Reading a minibinder interface, swap by swap

The target was a bacterial protein containing a DUF669 domain. Its site spanned helices, strands and loops, and mixed aromatic side chains with polar and charged ones. The binder was a 90-residue minibinder with four helices. Every structure and every effect on binding here was computed, not measured.

Target sequence: MSLKDLANQTLENFNPQTDNASQQEAQGLPEGEFDVVLNSIKFHVYDSGYECIALDCEVIAGDNVGQHEFININLDPDFVAKDEKGNPYKLYEKYPNLLTTNIKYISQLAFATGVTLEEDDWEDMISLGQAFNDQEAKGSQFILEVSKSQNKAKTKTYTNYVFAKYADDPFGAGNQIEVSDEDIPF

Starting binder: SERKDEIRGLYSRLMSLLENLEASDDDDDDDDEADDMIINRMQNVFYMLVDLMDEESKERAVGLFDVFLGGESPSDFRSEFEEIMREVLQ

Computed backbone of the complex, before any changes:
């Protein structure tokens, strides 16, 4: 294949004014399991008015160390937008898998960070954000699994997250792996 | 600039997701969950991206995205959004 042929193939959908030469940053973390620290979790309102639970997960080990995965989780069952004709529609009536997936993500995140969510915490995103803040989820470490799933025809690939808790020490607090310097008189 | 590099990164990520959503498929029933999951990721990226734009460009982009999510074809969204991004990244 000639340089001309390779350039034509490479540049077919590439706009040098707007696109990046590297696609790795554009796609986020690759498929895999990552040790992460939760740099922040909060109820956030973007300038557009979009509301979410916003996560900043930073990889702390391995080849992707220092890379961030920013995850926005919208949980507003009444989110309304307007279609081409100006008619209102509820997003989660049209795309029911969005809301159910986001609810599962929050439940996994709570488990992974040691947060207990009670019924009243699920009242709205402000209450959820408060629960994570009150229970000091920020700074927690957990496993972020990034998986690629396919539709049945294998023509589409989509990313899914799993927020997984580190396995418990089978010996518990009585055989601590780390010893506090305050407890060692050297 | 550093802001424009961040905008380019998010834009590339959004366009990669849109390309994936547009992938050819003969069975519409098989795609509903996959499409919803791709749209979930698109929503995640889109609002971060437009937050970096000026107010006029942001309002135009949000209107387009609302219409797209309401059932407009991915190719119509792509064409109109690319025009906005050309202006933003000049």
């Amino acid at each position: 294949m000639s340089l001309k042929d390779l350039a034509n193939q490479t540049l077919e959908n590439f706009n040098p004014q707007t696109d990046n030469a590297s696609q790795q940053e554009a796609q986020g973390l690759p498929e895999g399991e990552f040790d992460v620290v939760l740099n922040s979790i909060k109820f956030h309102v973007y300038d557009s008015g979009y509301e979410c639970i916003a996560l900043d997960c930073e990889v702390i080990a391995g080849d992707n160390v220092g890379q961030h995965e920013f995850i926005n989780i919208n949980l507003d069952p009444d989110f309304v937008a307007k279609d081409e004709k100006g008619n209102p529609y509820k997003l989660y009536e049209k795309y029911p898998n969005l809301l159910t997936t986001n609810i599962k993500y929050i439940s996994q995140l709570a488990f992974a960070t040691g947060v207990t969510l009670e019924e009243d915490d699920w009242e709205d995103m402000i209450s959820l954000g408060q629960a994570f803040n009150d229970q000091e989820a920020k700074g927690s470490q957990f496993i972020l699994e990034v998986s690629k799933s396919q539709n049945k025809a294998k023509t589409k690939t989509y990313t899914n997250y799993v927020f997984a808790k580190y396995a418990d020490d089978p010996f518990g607090a009585g055989n601590q792996i780390e010893v506090s310097d305050e407890d060692i008189p050297f | 600039s550093e802001r424009k590099d961040e905008i380019r990164g998010l834009y590339s990520r959004l366009m990669s997701l849109l390309e994936n959503l547009e992938a050819s498929d003969d069975d519409d029933d098989d795609d509903d969950e996959a499409d919803d999951m791709i749209i979930n990721r698109m929503q995640n990226v889109f609002y971060m991206l437009v937050d970096l734009m000026d107010e006029e460009s942001k309002e135009r982009a949000v209107g387009l995205f609302d219409v797209f999510l309401g059932g407009e074809s991915p190719s119509d969204f792509r064409s109109e959004f690319e025009e906005i991004m050309r202006e933003v990244l000049q």

A script chose the swaps, building each mutant from the parent, the best design so far. Swapped residues always belong to the binder, and the partners named for them belong to the target.

The first mutant changed Asp25 to Ser, in a loop with no steady hold on the target. It was predicted to perform like the parent. Serine only grazed Asn151, Ala153 and Thr155, probably too lightly to matter, and was not kept.

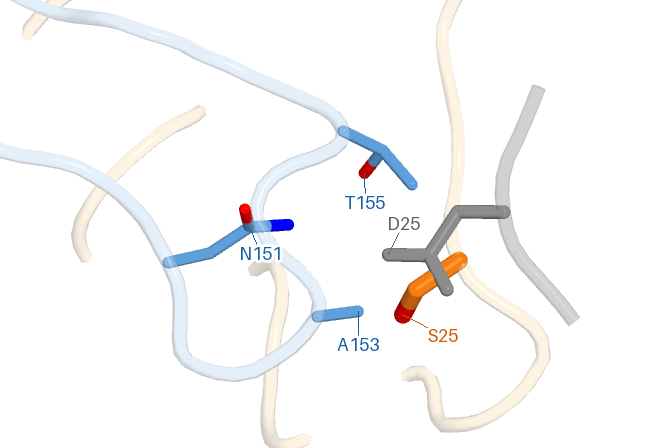
Asp25 to Ser near target Asn151, Ala153 and Thr155, with the old side chain gray, the new one orange and target residues blue. The close-ups each come from a single predicted structure, whose polar contacts are dashed; the text follows the consensus of the predictions, so the two can differ.

Next came Gln43 to Met in helix 2, where glutamine had brushed Tyr50, Leu91 and Leu98. With this swap installed, the binder was predicted to be superior. Methionine settled against Tyr50 and Leu91, and its flexible, nonpolar chain likely suited that greasy patch better than an amide. This mutant became the parent.

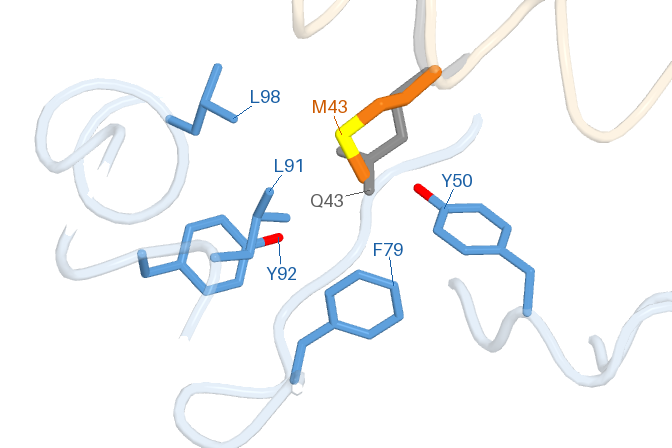
Gln43 to Met among target Tyr50, Phe79, Leu91, Tyr92 and Leu98.

The binder was then changed by Ala23 to Gly, Ala34 to Leu and Leu89 to Glu. Ala23 had skimmed Thr155 and Lys156, Ala34 had rested on Tyr158, and Leu89 on Thr18. No net effect on binding was predicted. Leu34 added contact with Asn151 while Glu89 let go of Thr18, so gains and losses may have cancelled. The parent stayed.

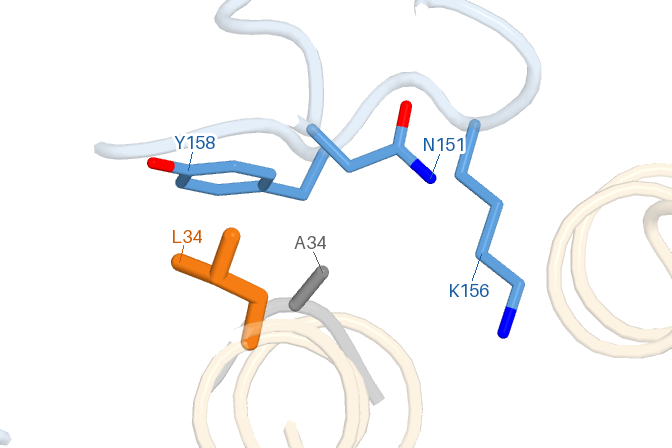
Ala34 to Leu beside target Asn151, Lys156 and Tyr158.

Another mutant combined Asp30 to Lys, Asn40 to Gly and Tyr47 to Leu. Asp30 had hydrogen-bonded to the Lys152 backbone, Asn40 had touched Leu98 and bonded to Asn102, and Tyr47 had lain against Tyr50. Predicted binding strength shrank drastically, and the complex could not be modelled reliably. Placing lysine near lysine, putting glycine in a helix and removing an aromatic ring were all plausible, inseparable causes.

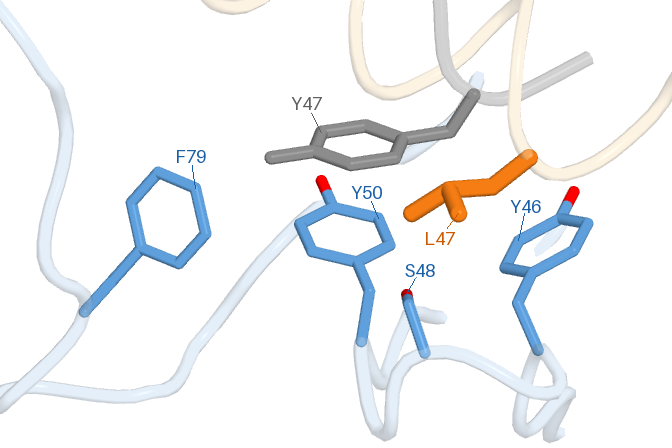
Tyr47 to Leu with target Tyr46, Ser48, Tyr50 and Phe79.

Arg13 to Asn, Leu21 to Phe and Met43 to Phe followed. Arg13 had leaned on Ala26, the Leu21 backbone had bonded to Lys156, and Met43 had met Tyr50 and Leu91. Predicted affinity was reduced. Asn13 barely reached the target and Phe21 kept the backbone bond, while Phe43 added Phe79 and Leu98. Binder Arg41 and Asn44 lost some packing, so the rigid ring may have displaced its neighbours, though no swap was isolated.

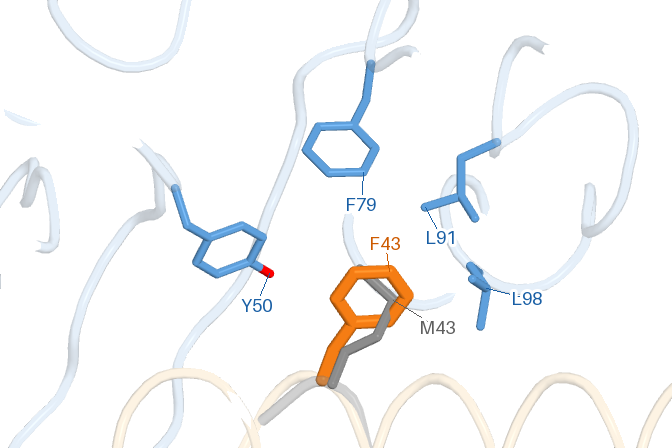
Met43 to Phe among target Tyr50, Phe79, Leu91 and Leu98.

The parent was next altered by Asp36 to Tyr, Asn44 to Gln and Arg86 to Trp. Asp36 had touched Tyr95 and hydrogen-bonded to Asn97, Asn44 had touched Ile71 and bonded to the Phe70 and Asn72 backbones, and Arg86 had no steady partner. The modelled grip loosened. Tyr36 reached Leu98 but lost the Asn97 bonds, Gln44 held only Asn72, and Trp86 found no partner. The lost hydrogen bonds were a likely cost.

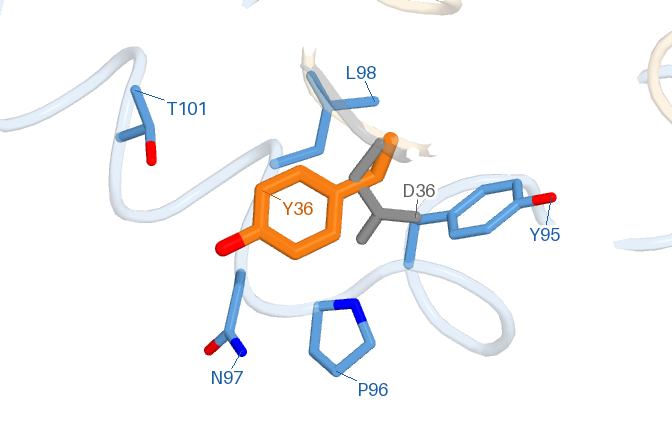
Asp36 to Tyr beside target Tyr95, Pro96, Asn97, Leu98 and Thr101.

Arg41 to His replaced a side chain that lay on Thr159 and Tyr161 and hydrogen-bonded to the latter. The binder bearing it was predicted to match the parent, which was retained. Histidine kept only Thr159, while binder Asn44 gained a bond to Asn72. The link to Tyr161 seemed dispensable or readily offset.

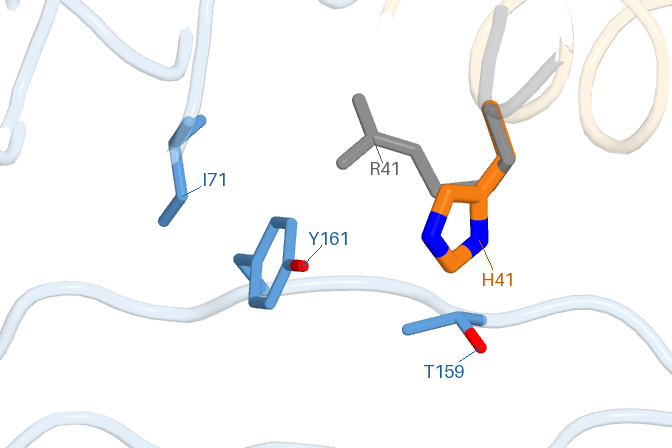
Arg41 to His near target Ile71, Thr159 and Tyr161.

Gly71 to Leu changed a loop residue that had just grazed Lys94. With leucine installed, the binder was expected to be inferior. Leu71 hardly touched Glu84, and small contact gains elsewhere did not explain the decline. Glycine can adopt backbone angles that leucine cannot, which this loop may have needed.

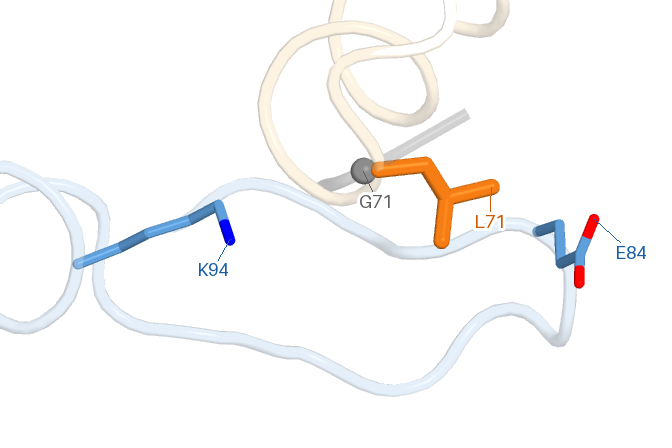
Gly71 to Leu near target Glu84 and Lys94.

Asp31 to Asn, Met37 to Gln and Ile38 to Val came together. Asp31 had bonded to Asn151 and formed a salt bridge with Lys156; Met37 had covered Thr101, Tyr158 and Asn160; Ile38 had touched Lys156 and Tyr158. What followed was a predicted impairment. Gln37 gained a hydrogen bond to Thr101 but left Asn160, and both Asn31 and Val38 lost Lys156. Less charge and less nonpolar surface probably outweighed the new bond.

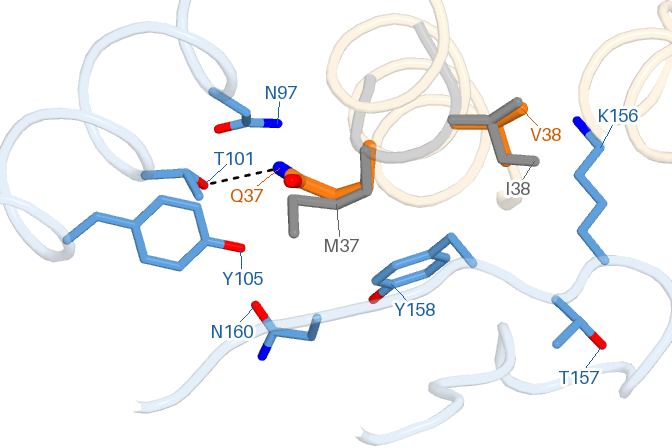
Met37 to Gln and Ile38 to Val with target residues including Thr101, Lys156, Tyr158 and Asn160.

Then came Asp25 to Glu, Asp35 to Ser and Asp51 to Ser. Asp25 had no steady partner, Asp35 had paired with Lys156, and Asp51 had touched Tyr46 and bonded to the backbone of the like-charged Asp47. For this mutant, computed binding strength shrank. Glu25 stayed free, Ser35 turned the salt bridge into a hydrogen bond, and Ser51 kept only Tyr46. Any relief of repulsion apparently failed to repay these losses.

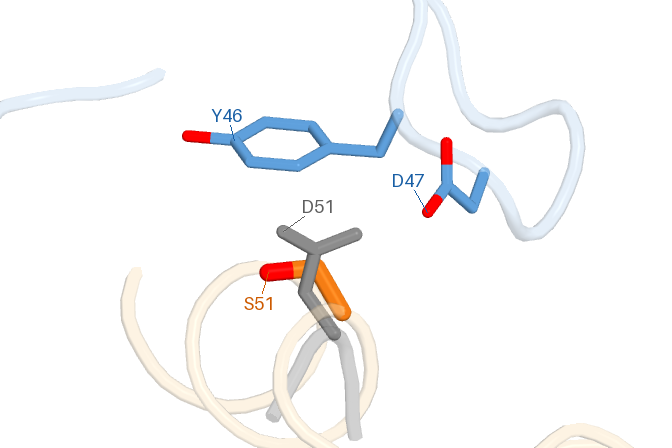
Asp51 to Ser beside target Tyr46 and Asp47.

The next mutant carried Glu33 to Tyr, Val67 to Ala and Glu72 to Gly. Glu33 had lightly touched Asn97 and Tyr158, Val67 had rested on Glu84, and Glu72 had sat near that same negative charge. Predicted affinity improved. Tyr33 packed against Asn97 and Tyr158, Ala67 still met Glu84, and Gly72 removed the like-charge pairing. Added packing, reduced repulsion or both could have been responsible. All three swaps passed into the new parent.

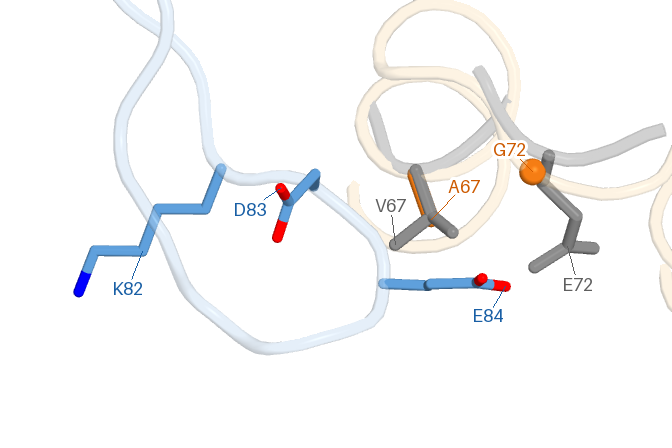
Val67 to Ala and Glu72 to Gly near target Lys82, Asp83 and Glu84.

That parent was altered by Asp5 to Asn, Glu6 to Leu and Asn44 to Leu. Asp5 had brushed Asn20, Glu6 had no steady partner, and Asn44 had hydrogen-bonded to Phe70 and Asn72. The predicted grip loosened sharply. The binder shifted position, with Asn5 free, Leu6 against Phe70 and Leu44 merely resting on Asn72. A leucine side chain cannot hydrogen-bond, so a lost anchor at 44 was plausible, though unproven.

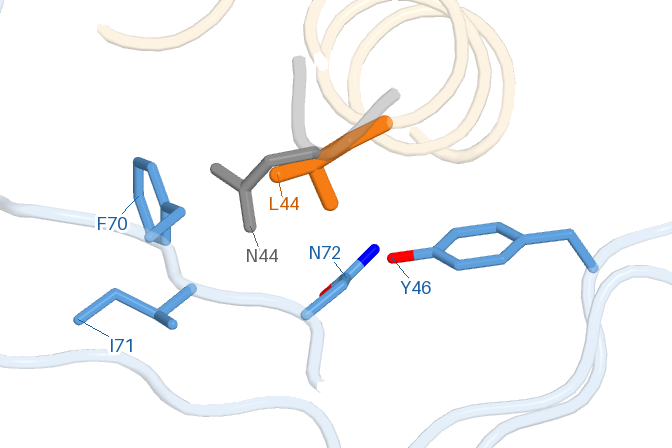
Asn44 to Leu beside target Tyr46, Phe70, Ile71 and Asn72.

Asp66 to His changed a helix 3 residue that touched Ala81 and bonded through its own backbone to Tyr89. This mutant was predicted to perform like the parent and was not kept. Histidine preserved both contacts and added Phe79. A bond made by the backbone probably left the side chain some freedom.

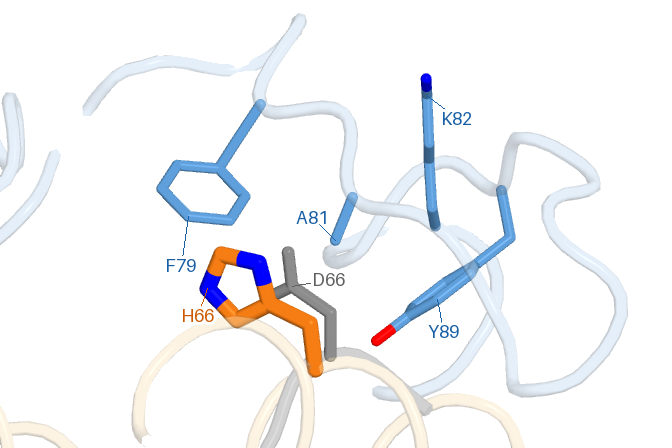
Asp66 to His near target Phe79, Ala81, Lys82 and Tyr89.

Leu10 to Tyr, Asp36 to Glu and Ser75 to Ala followed. Only Asp36 had steady partners, Tyr95 and Asn97. With these installed, the binder was expected to be equivalent, so the parent stood. Tyr10 skimmed Phe70 and Ala75 stayed free. Glu36 kept the Asn97 bonds and added one to the Leu98 backbone, suggesting that either acid could serve here.

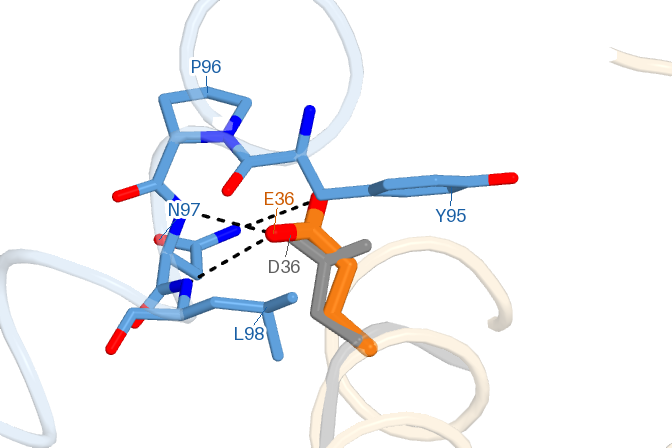
Asp36 to Glu beside target Tyr95, Pro96, Asn97 and Leu98.

The binder was also changed by Asp25 to Gln, Tyr47 to Phe and Met48 to Arg. Asp25 had no steady partner, Tyr47 had lain on Tyr50, and Met48 on Tyr46 and Phe70. A severe impairment was predicted. Gln25 stayed free, Phe47 touched Ser48 and Tyr50, and Arg48 kept methionine's partners, so contacts alone explained little. Burying a charge against aromatic rings may have been costly, as may losing the Tyr47 hydroxyl.

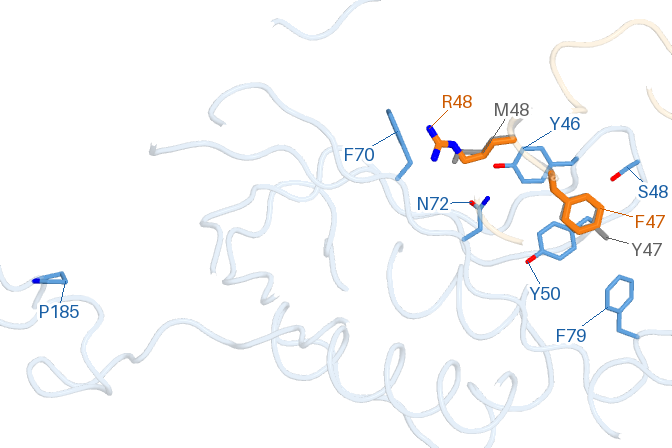
Met48 to Arg and Tyr47 to Phe with target residues including Tyr46, Ser48, Tyr50 and Phe70.

The best design overall carried Glu33 to Tyr, Gln43 to Met, Val67 to Ala and Glu72 to Gly. It was predicted to bind better than the start, with a confidently modelled interface.

Final binder: SERKDEIRGLYSRLMSLLENLEASDDDDDDDDYADDMIINRMMNVFYMLVDLMDEESKERAVGLFDAFLGGGSPSDFRSEFEEIMREVLQ

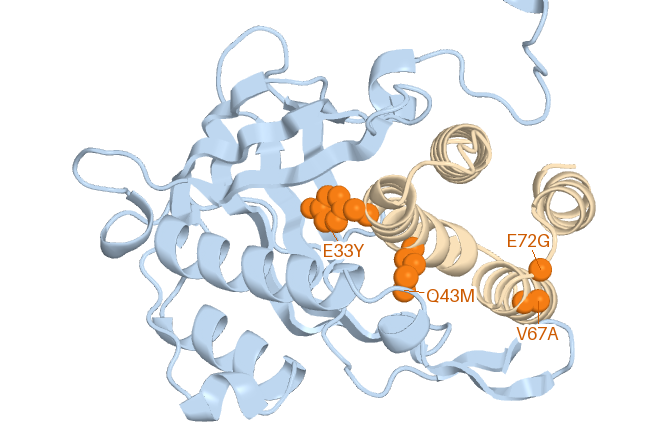
The final complex, with the target pale blue, the binder pale orange and the changed side chains as orange spheres.

The predictions favored an interface carried by binder helix 2. The clearest preference was for flexible, nonpolar Met43 against target Tyr50 and Leu91. On evidence from combined swaps, they also favored Met37, Ile38 and Tyr33 around target Tyr158, Tyr47 on target Tyr50, and Met48 against target Tyr46 and Phe70. The preferred polar anchors were Asp35 at target Lys156, an acid at 36 for target Asn97, Asn40 at target Asn102, and Asn44 at target Phe70 and Asn72.

Beyond that helix, the predictions favored glycine at 71 and small, uncharged residues near target Glu84, while binder positions 25, 41 and 66 tolerated some change. They argued against adding charge to the aromatic patch, or giving up hydrogen bonds and salt bridges for extra bulk or smaller neutral side chains.